# Side-chain substitutions in a minibinder against the HigA antidote protein

The starting design was a helical, 85-residue minibinder, docked through a loop and its third helix against a bacterial HigA family addiction module antidote protein. All structures and binding outcomes here were computed, and none was tested by experiment.

Target sequence: MMHNPSHPGKIIREELIDTLGLSITEAADKLAMSRAALSRVLNCQAAVSVELAIALEHAGFSTARTWLAMQMNYELAQALKEPQKKVELLYGNVI

Starting binder: MSKEELRKEFIERLKKNPNVKEAMLSLAEYFWETYIIDEDATPSDVAEDLSAYISDKGKKQGYSEKDIENAVEALKQIAKELEAQ

Computed backbone of the complex, before any changes:
Amino acid sequence: MMHNPSHPGKIIREELIDTLGLSITEAADKLAMSRAALSRVLNCQAAVSVELAIALEHAGFSTARTWLAMQMNYELAQALKEPQKKVELLYGNVI
Amino acid sequence: MSKEELRKEFIERLKKNPNVKEAMLSLAEYFWETYIIDEDATPSDVAEDLSAYISDKGKKQGYSEKDIENAVEALKQIAKELEAQ
Repeated sequence: MMHNPSHPGKIIREELIDTLGLSITEAADKLAMSRAALSRVLNCQAAVSVELAIALEHAGFSTARTWLAMQMNYELAQALKEPQKKVELLYGNVI
Repeated sequence: MSKEELRKEFIERLKKNPNVKEAMLSLAEYFWETYIIDEDATPSDVAEDLSAYISDKGKKQGYSEKDIENAVEALKQIAKELEAQ
């Protein structure tokens, strides 16, 4: 059973804004991105990109792979809330 | 301007604009419920963030491009007005 993962933008917000006390503008400058782009991620309106995941790792926040895995888990959980197309089993004991 | 003052100004001016459909106003109101911005955010920052949200969510909900464009233009105009004072 899939748990209900948070959008990774919420976790990034907690680390950058709540824990470190940076403004969105300051954090964006330090991560080499525009304020608007970072704001969309922190407000859970955009995905964590590969570039942001790498920047977060270089800034000392976990690994890029961890951020991308969080994004993937979030997207999968959201997709599974929708009706799924019927797909027949192709591998294993098909009898 | 505080976040609360920005909300008041944007929502009131969106309500007054005849080109902004109620559905677009509702999107803006819903976004504001969880919206985070810097304490020193400008009206332009707000207009950018609301415009991005309305464009993305409006398209996903099937609202017309014209209705979305009208709301985005209204947001830009509101930011100009607030920054001019």

The binder's loop lay against target R13, S23, I24, T25 and N43, while helix 3 faced target R35, S39, R40 and Q45. Each round altered the best binder so far, the working design, and was compared with it.

## Round 1

The substitutions were I to Y at position 36 and Q to E at 77, which had no steady target contact. I36 had rested against target R13, its backbone hydrogen-bonded to target N43.

Predicted binding was stronger, and this became the working design. Y36 kept both interactions and also reached target I17 and I24, suggesting that the larger ring covered a hydrophobic patch, although it was not tested alone. Binder Y35 replaced F31 against target Q45.

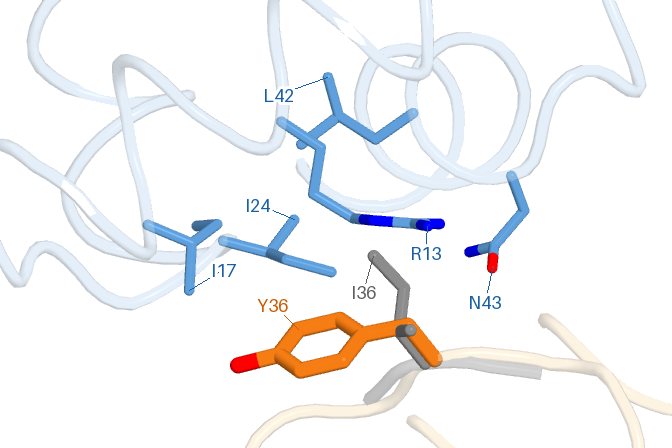
I to Y at position 36 near target R13, I17, I24 and N43, with the old side chain gray, the new orange and target residues blue. In every panel, a dashed line is a polar contact in that particular model; only those that persist from model to model count as bonds in the text.

## Round 2

This round changed T to N at position 34, Y to L at 35 and Y to H at 36. T34 had grazed target N43, Y35 had lain against target N43 and Q45, and Y36 had covered the hydrophobic patch.

Predicted affinity was far lower, and the variant could not be placed reliably. Replacing both tyrosines probably removed too much packing surface.

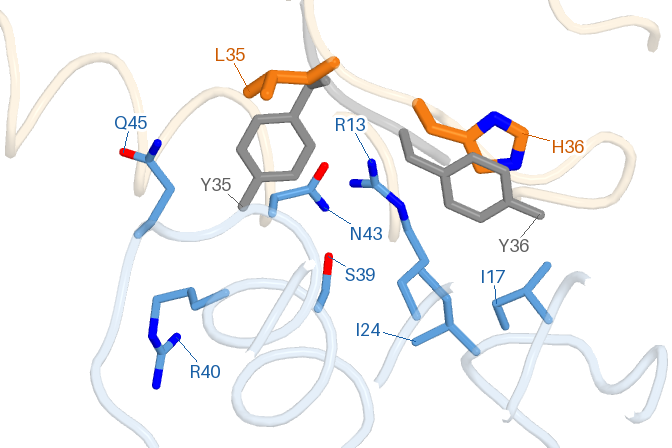
Y to L at position 35 and Y to H at 36, overlaid on the earlier pose near target R13, I17, N43 and Q45.

## Round 3

Y to S at position 35 accompanied D to T at 49. Y35 had contacted target N43 and Q45, while D49 had a salt bridge to target R35 and a hydrogen bond to target S39.

The pair was predicted to destabilize the complex severely, leaving its arrangement uncertain. Losing the ring, the charge or both could explain this.

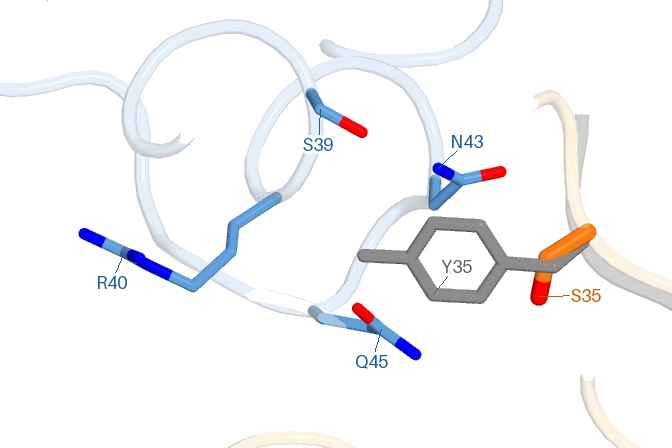
Y to S at position 35 near target N43 and Q45.

## Round 4

Helix 3 received D to H at position 45, G to A at 58 and Q to E at 61, and helix 4 received K to E at 66. Only D45 had steadily engaged the target, meeting its R35 through packing, a salt bridge and a backbone hydrogen bond.

Predicted binding was much weaker, with no dependable docking. Histidine may have fitted poorly beside the arginine, or the other substitutions may have disturbed the binder's helices.

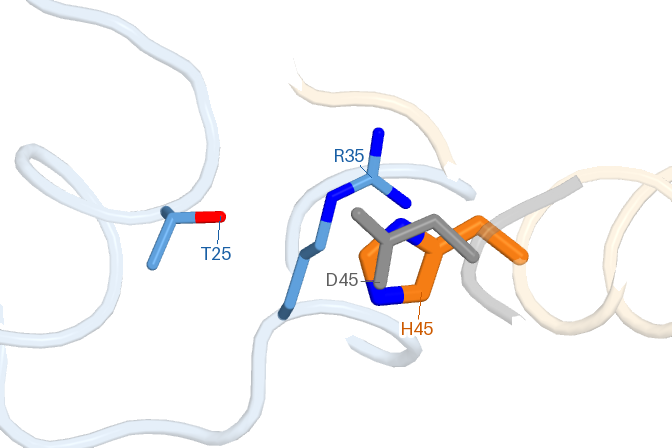
D to H at position 45 near target T25 and R35.

## Round 5

The substitutions were T to S at position 34, Y to R at 35, D to N at 38 and D to E at 49. T34 and Y35 had bordered target N43, and D49 had held target R35 and S39. D38 had nestled against target S23 and I24, hydrogen-bonding to the backbone of target I24 and T25.

Predicted affinity fell sharply, and no trustworthy pose emerged. Exposed backbone NH groups often favor a carboxylate, so even the similarly sized asparagine may have been a poor substitute.

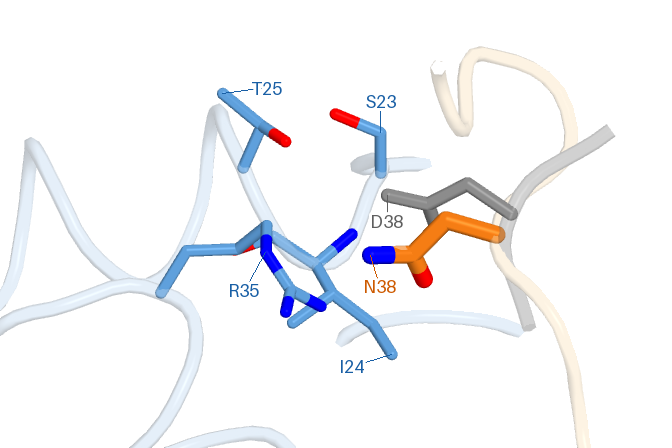
D to N at position 38, overlaid on the earlier pose near target S23, I24 and T25.

## Round 6

Here the changes were Y to F at position 36, D to Y at 38 and K to N at 57. Y36 and D38 had flanked target I24, and K57 had brushed target Q45.

Predicted binding was far weaker and the placement unresolved. Phenylalanine preserved a ring, making the loss of the compact aspartate the likelier cause.

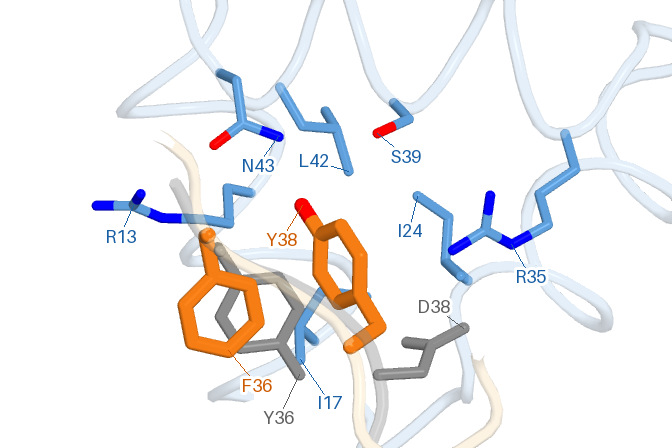
Y to F at position 36 and D to Y at 38 near target R13, I17 and I24.

## Round 7

This variant combined W to F at position 32, D to H at 45 and Y to E at 63. Only D45, paired with target R35, had made steady contact.

The combination was predicted to destabilize the complex greatly, and no orientation was convincing. Histidine was again a suspect, but changing two aromatic residues could also have loosened the binder's fold.

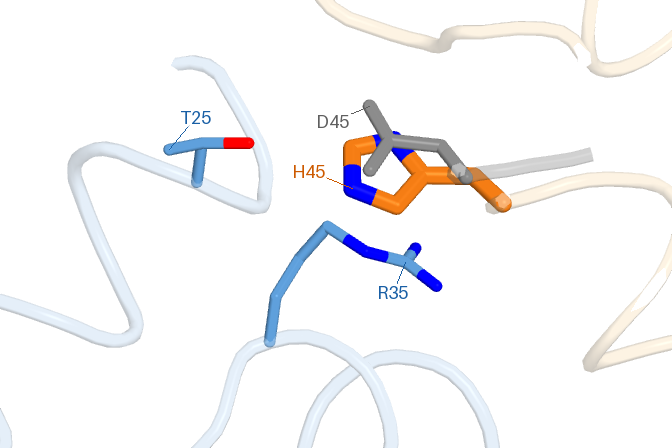
D to H at position 45, overlaid on the earlier pose near target T25 and R35.

## Round 8

T to K at position 34 came with D to E at 38, 45 and 56. D38 had bonded to the target's I24 and T25 backbone and D45 to its R35, while T34 and D56 had skimmed target N43 and Q45, respectively.

Predicted affinity was much lower, without a reliable model of the complex. The acids kept their charge, so their added length may have spoiled the hydrogen-bond geometry.

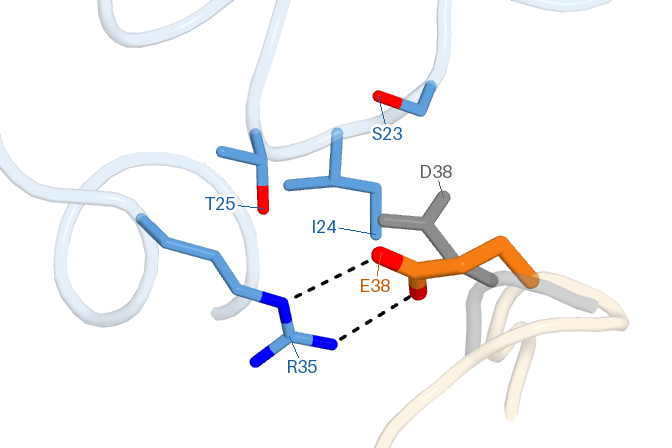
D to E at position 38 near target S23, I24 and T25.

## Round 9

The round made Y to N at position 35, D to F at 38, D to Q at 49 and Y to N at 53. Y35 and, lightly, Y53 had touched target Q45. D38 had bonded to the target backbone, and D49 to target R35 and S39.

Predicted binding weakened greatly, and the binder shifted. F38 settled against target R13, I17, I24, S39 and L42, binder D40 took over the backbone hydrogen bonds, and N35 bonded to target Q45. These gains apparently could not offset losing the salt bridges from binder positions 48 and 49 to target R35, and Y36's contact with target I24.

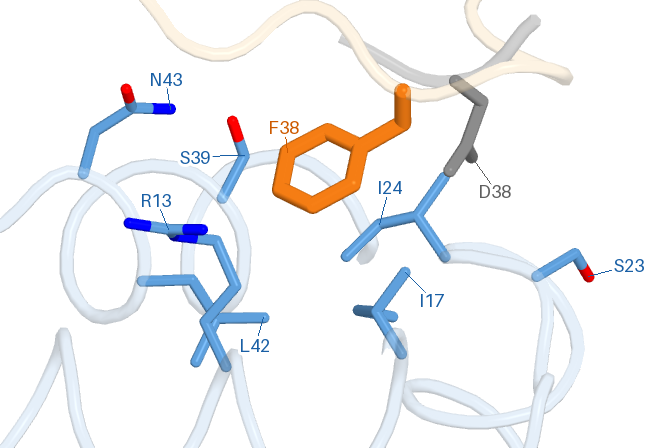
D to F at position 38 near target R13, I17, I24 and L42.

## Round 10

The substitutions were Y to I at position 36, D to E at 38, D to K at 45 and A to G at 52. Y36 and D38 had adjoined target I24, D45 had paired with target R35, and A52 had just reached target R40.

Predicted affinity dropped steeply, leaving the pose in doubt. Besides reversing the earlier enlargement at 36, the variant introduced a lysine that may have repelled target R35.

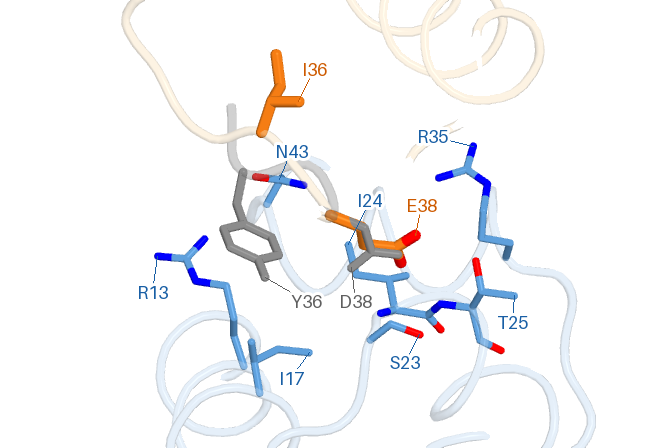
Y to I at position 36 and D to E at 38, overlaid on the earlier pose near target R13, I17, I24 and T25.

## Round 11

Y to V at position 35 joined D to E at 56 and K to R at 57. All three original residues had met target Q45, the last two only lightly, and Y35 had also leaned on target N43.

Predicted binding was weaker. V35 still touched target N43, but none of the replacements held target Q45. Valine seemed to supply only part of the ring's packing.

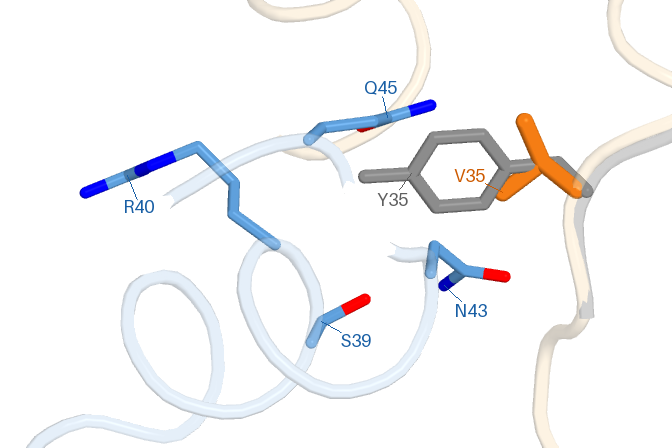
Y to V at position 35 near target N43 and Q45.

## Round 12

This round changed Y to S at position 35, D to Q at 38, D to W at 45 and A to M at 52. The original residues had contacted target N43, I24, R35 and R40, respectively.

The set was predicted to destabilize the complex heavily, and no credible docking remained. With both loop and helix contacts altered, no single cause could be identified.

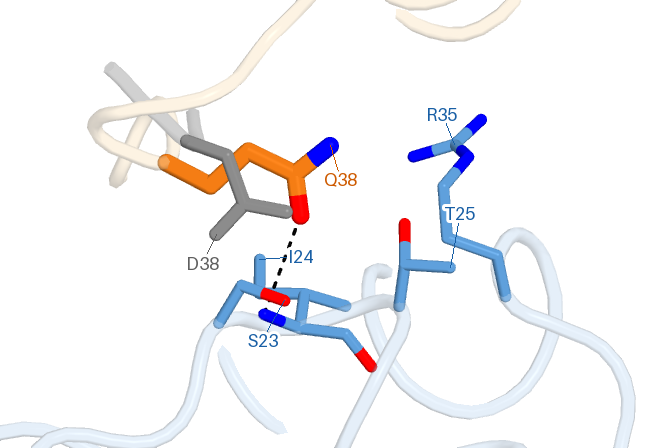
D to Q at position 38 near target S23, I24 and T25.

## Round 13

Y to V at position 36 was paired with D to S at 45. Y36 had spanned target R13, I17 and I24, and D45 had engaged target R35.

Predicted affinity was far lower, and the binder's position was uncertain. The shorter side chains probably left both sites poorly covered.

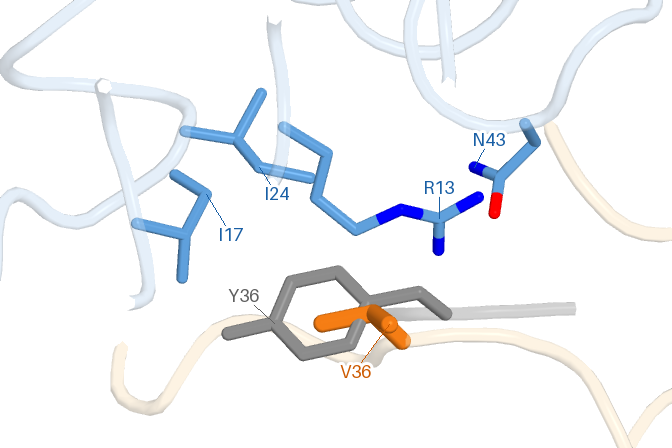
Y to V at position 36 near target R13, I17 and I24.

## Round 14

Helix 3 received D to Q at position 45, A to L at 52 and Q to E at 61. D45 had formed a salt bridge with target R35, A52 had grazed target R40, and Q61 had lacked steady contact.

Predicted affinity was higher, and all three substitutions were carried forward. Binder Q45 retained the packing and backbone hydrogen bond with target R35, so a charge there was dispensable in this setting. L52 lay against target R40, plausibly covering the arginine's aliphatic stem. Binder D56 now formed a salt bridge with that arginine, and binder E48 touched target A36.

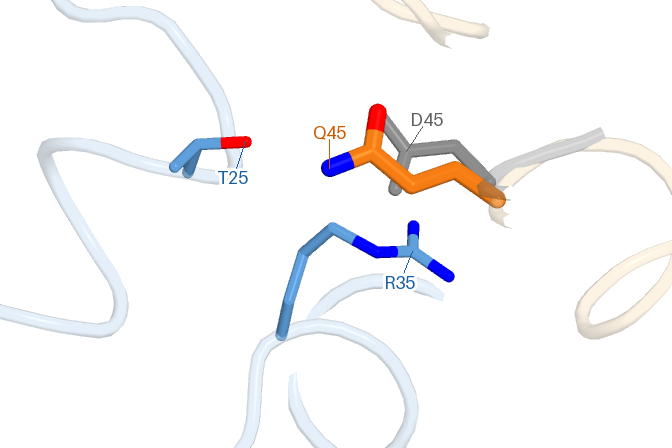
D to Q at position 45 near target T25 and R35.

## Round 15

The substitutions were Q to H at position 45, L to Y at 52 and D to W at 56. Binder Q45 had contacted target R35, while L52 and D56 had engaged target R40.

Predicted binding was much weaker. H45 preserved the glutamine's contacts, Y52 touched target R40 and bonded to the backbone of target Q45, and W56 lay against that same target glutamine. Losing the salt bridge to target R40 and E48's contact with target A36 may have outweighed these additions.

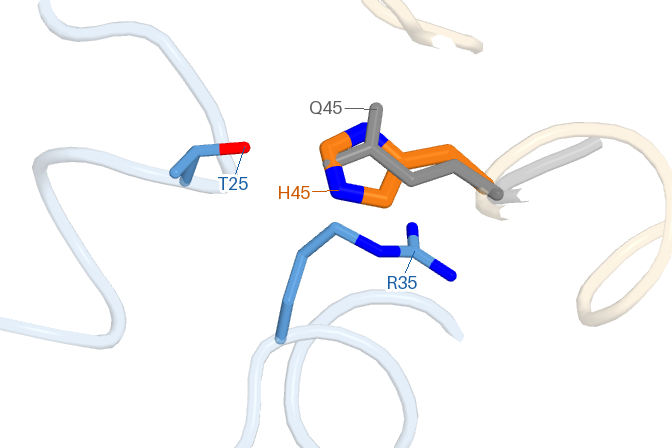
Q to H at position 45 near target T25 and R35.

## Round 16

This variant carried D to A at position 38, D to L at 49 and K to R at 57. D38 had hydrogen-bonded to target I24 and T25, D49 had held target R35 and S39, and K57 had brushed target Q45.

Predicted affinity fell drastically, with no well-supported pose. Neither alanine nor leucine could reproduce the aspartates' polar bonds, which was the likely cause.

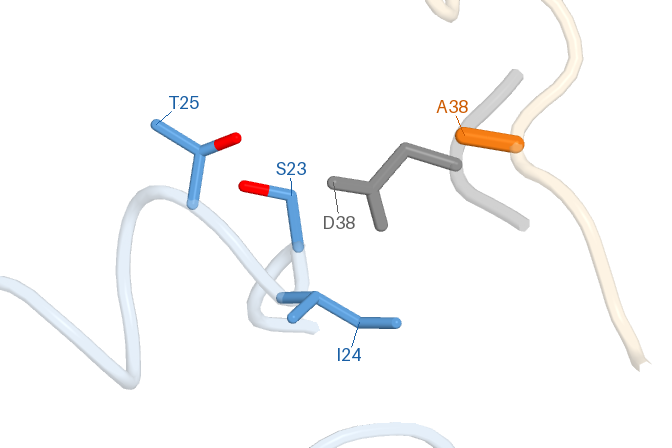
D to A at position 38, overlaid on the earlier pose near target S23, I24 and T25.

## Round 17

The changes were I to V at position 11, T to E at 34, Y to L at 63 and N to D at 70. T34 had lightly touched target N43, and the others had no steady contact.

Together they were predicted to stabilize the complex, and the variant became the working design. E34 only skimmed target N43 and Q45. Binder Y35 left target Q45 and gained a hydrogen bond to target S39, while binder K57 bonded to target Q45. The benefit may have been indirect, since the new side chains' own contacts did not explain it.

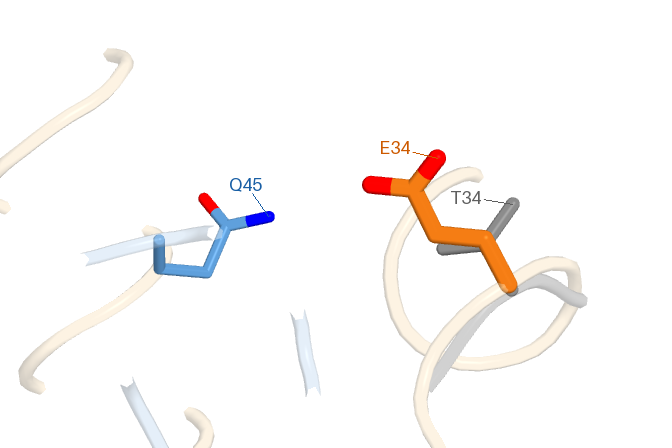
T to E at position 34 near target Q45.

## Round 18

The round combined Y to R at position 36, D to W at 38, E to N at 48 and K to Q at 57. Y36 and D38 had flanked target I24, E48 had met target R35 and A36, and K57 had bonded to target Q45.

Predicted binding was far weaker, and the complex could not be modelled with confidence. Placing an arginine near target R13 while removing two acids probably suited this basic surface poorly.

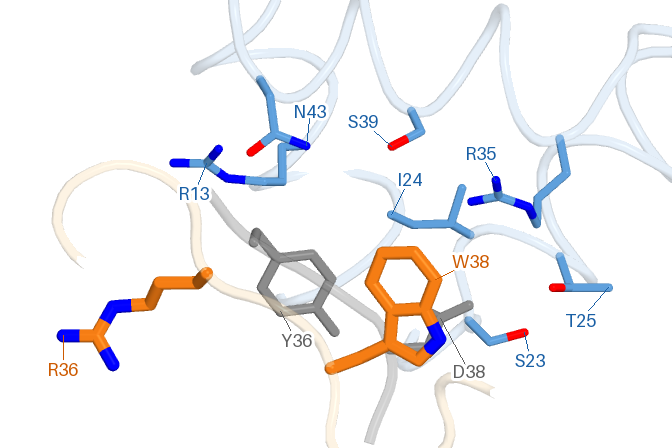
Y to R at position 36 and D to W at 38, overlaid on the earlier pose near target R13, I24 and T25.

## The final design and what the target favors

The best design came from round 17 and retained the substitutions of rounds 1 and 14. Its predicted binding was far stronger than the start's, with a confidently modelled interface.

Final binder: MSKEELRKEFVERLKKNPNVKEAMLSLAEYFWEEYYIDEDATPSQVAEDLSLYISDKGKKEGLSEKDIEDAVEALKEIAKELEAQ

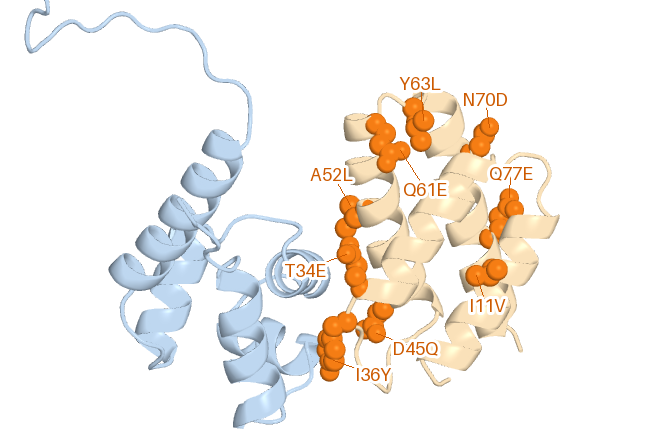
The final complex, with the target pale blue, the binder pale orange and side chains that differ from the start as orange spheres.

In the binder's loop, the predictions favored tyrosine at 35 against target S39 and N43, tyrosine at 36 over target R13, I17 and I24, and aspartate at 38 against the target's I24 and T25 backbone. On helix 3, they favored acids at 48 and 49 for target R35, with glutamine at 45 alongside, leucine at 52 against target R40, and Y53 and K57 beside target Q45.

Because substitutions always came in groups, these preferences remained inferences. The predictions argued against shrinking the loop tyrosines, placing positive charge opposite the target's arginines, trading salt bridges for bulky rings, and replacing binder D38 or D49, even with similar side chains.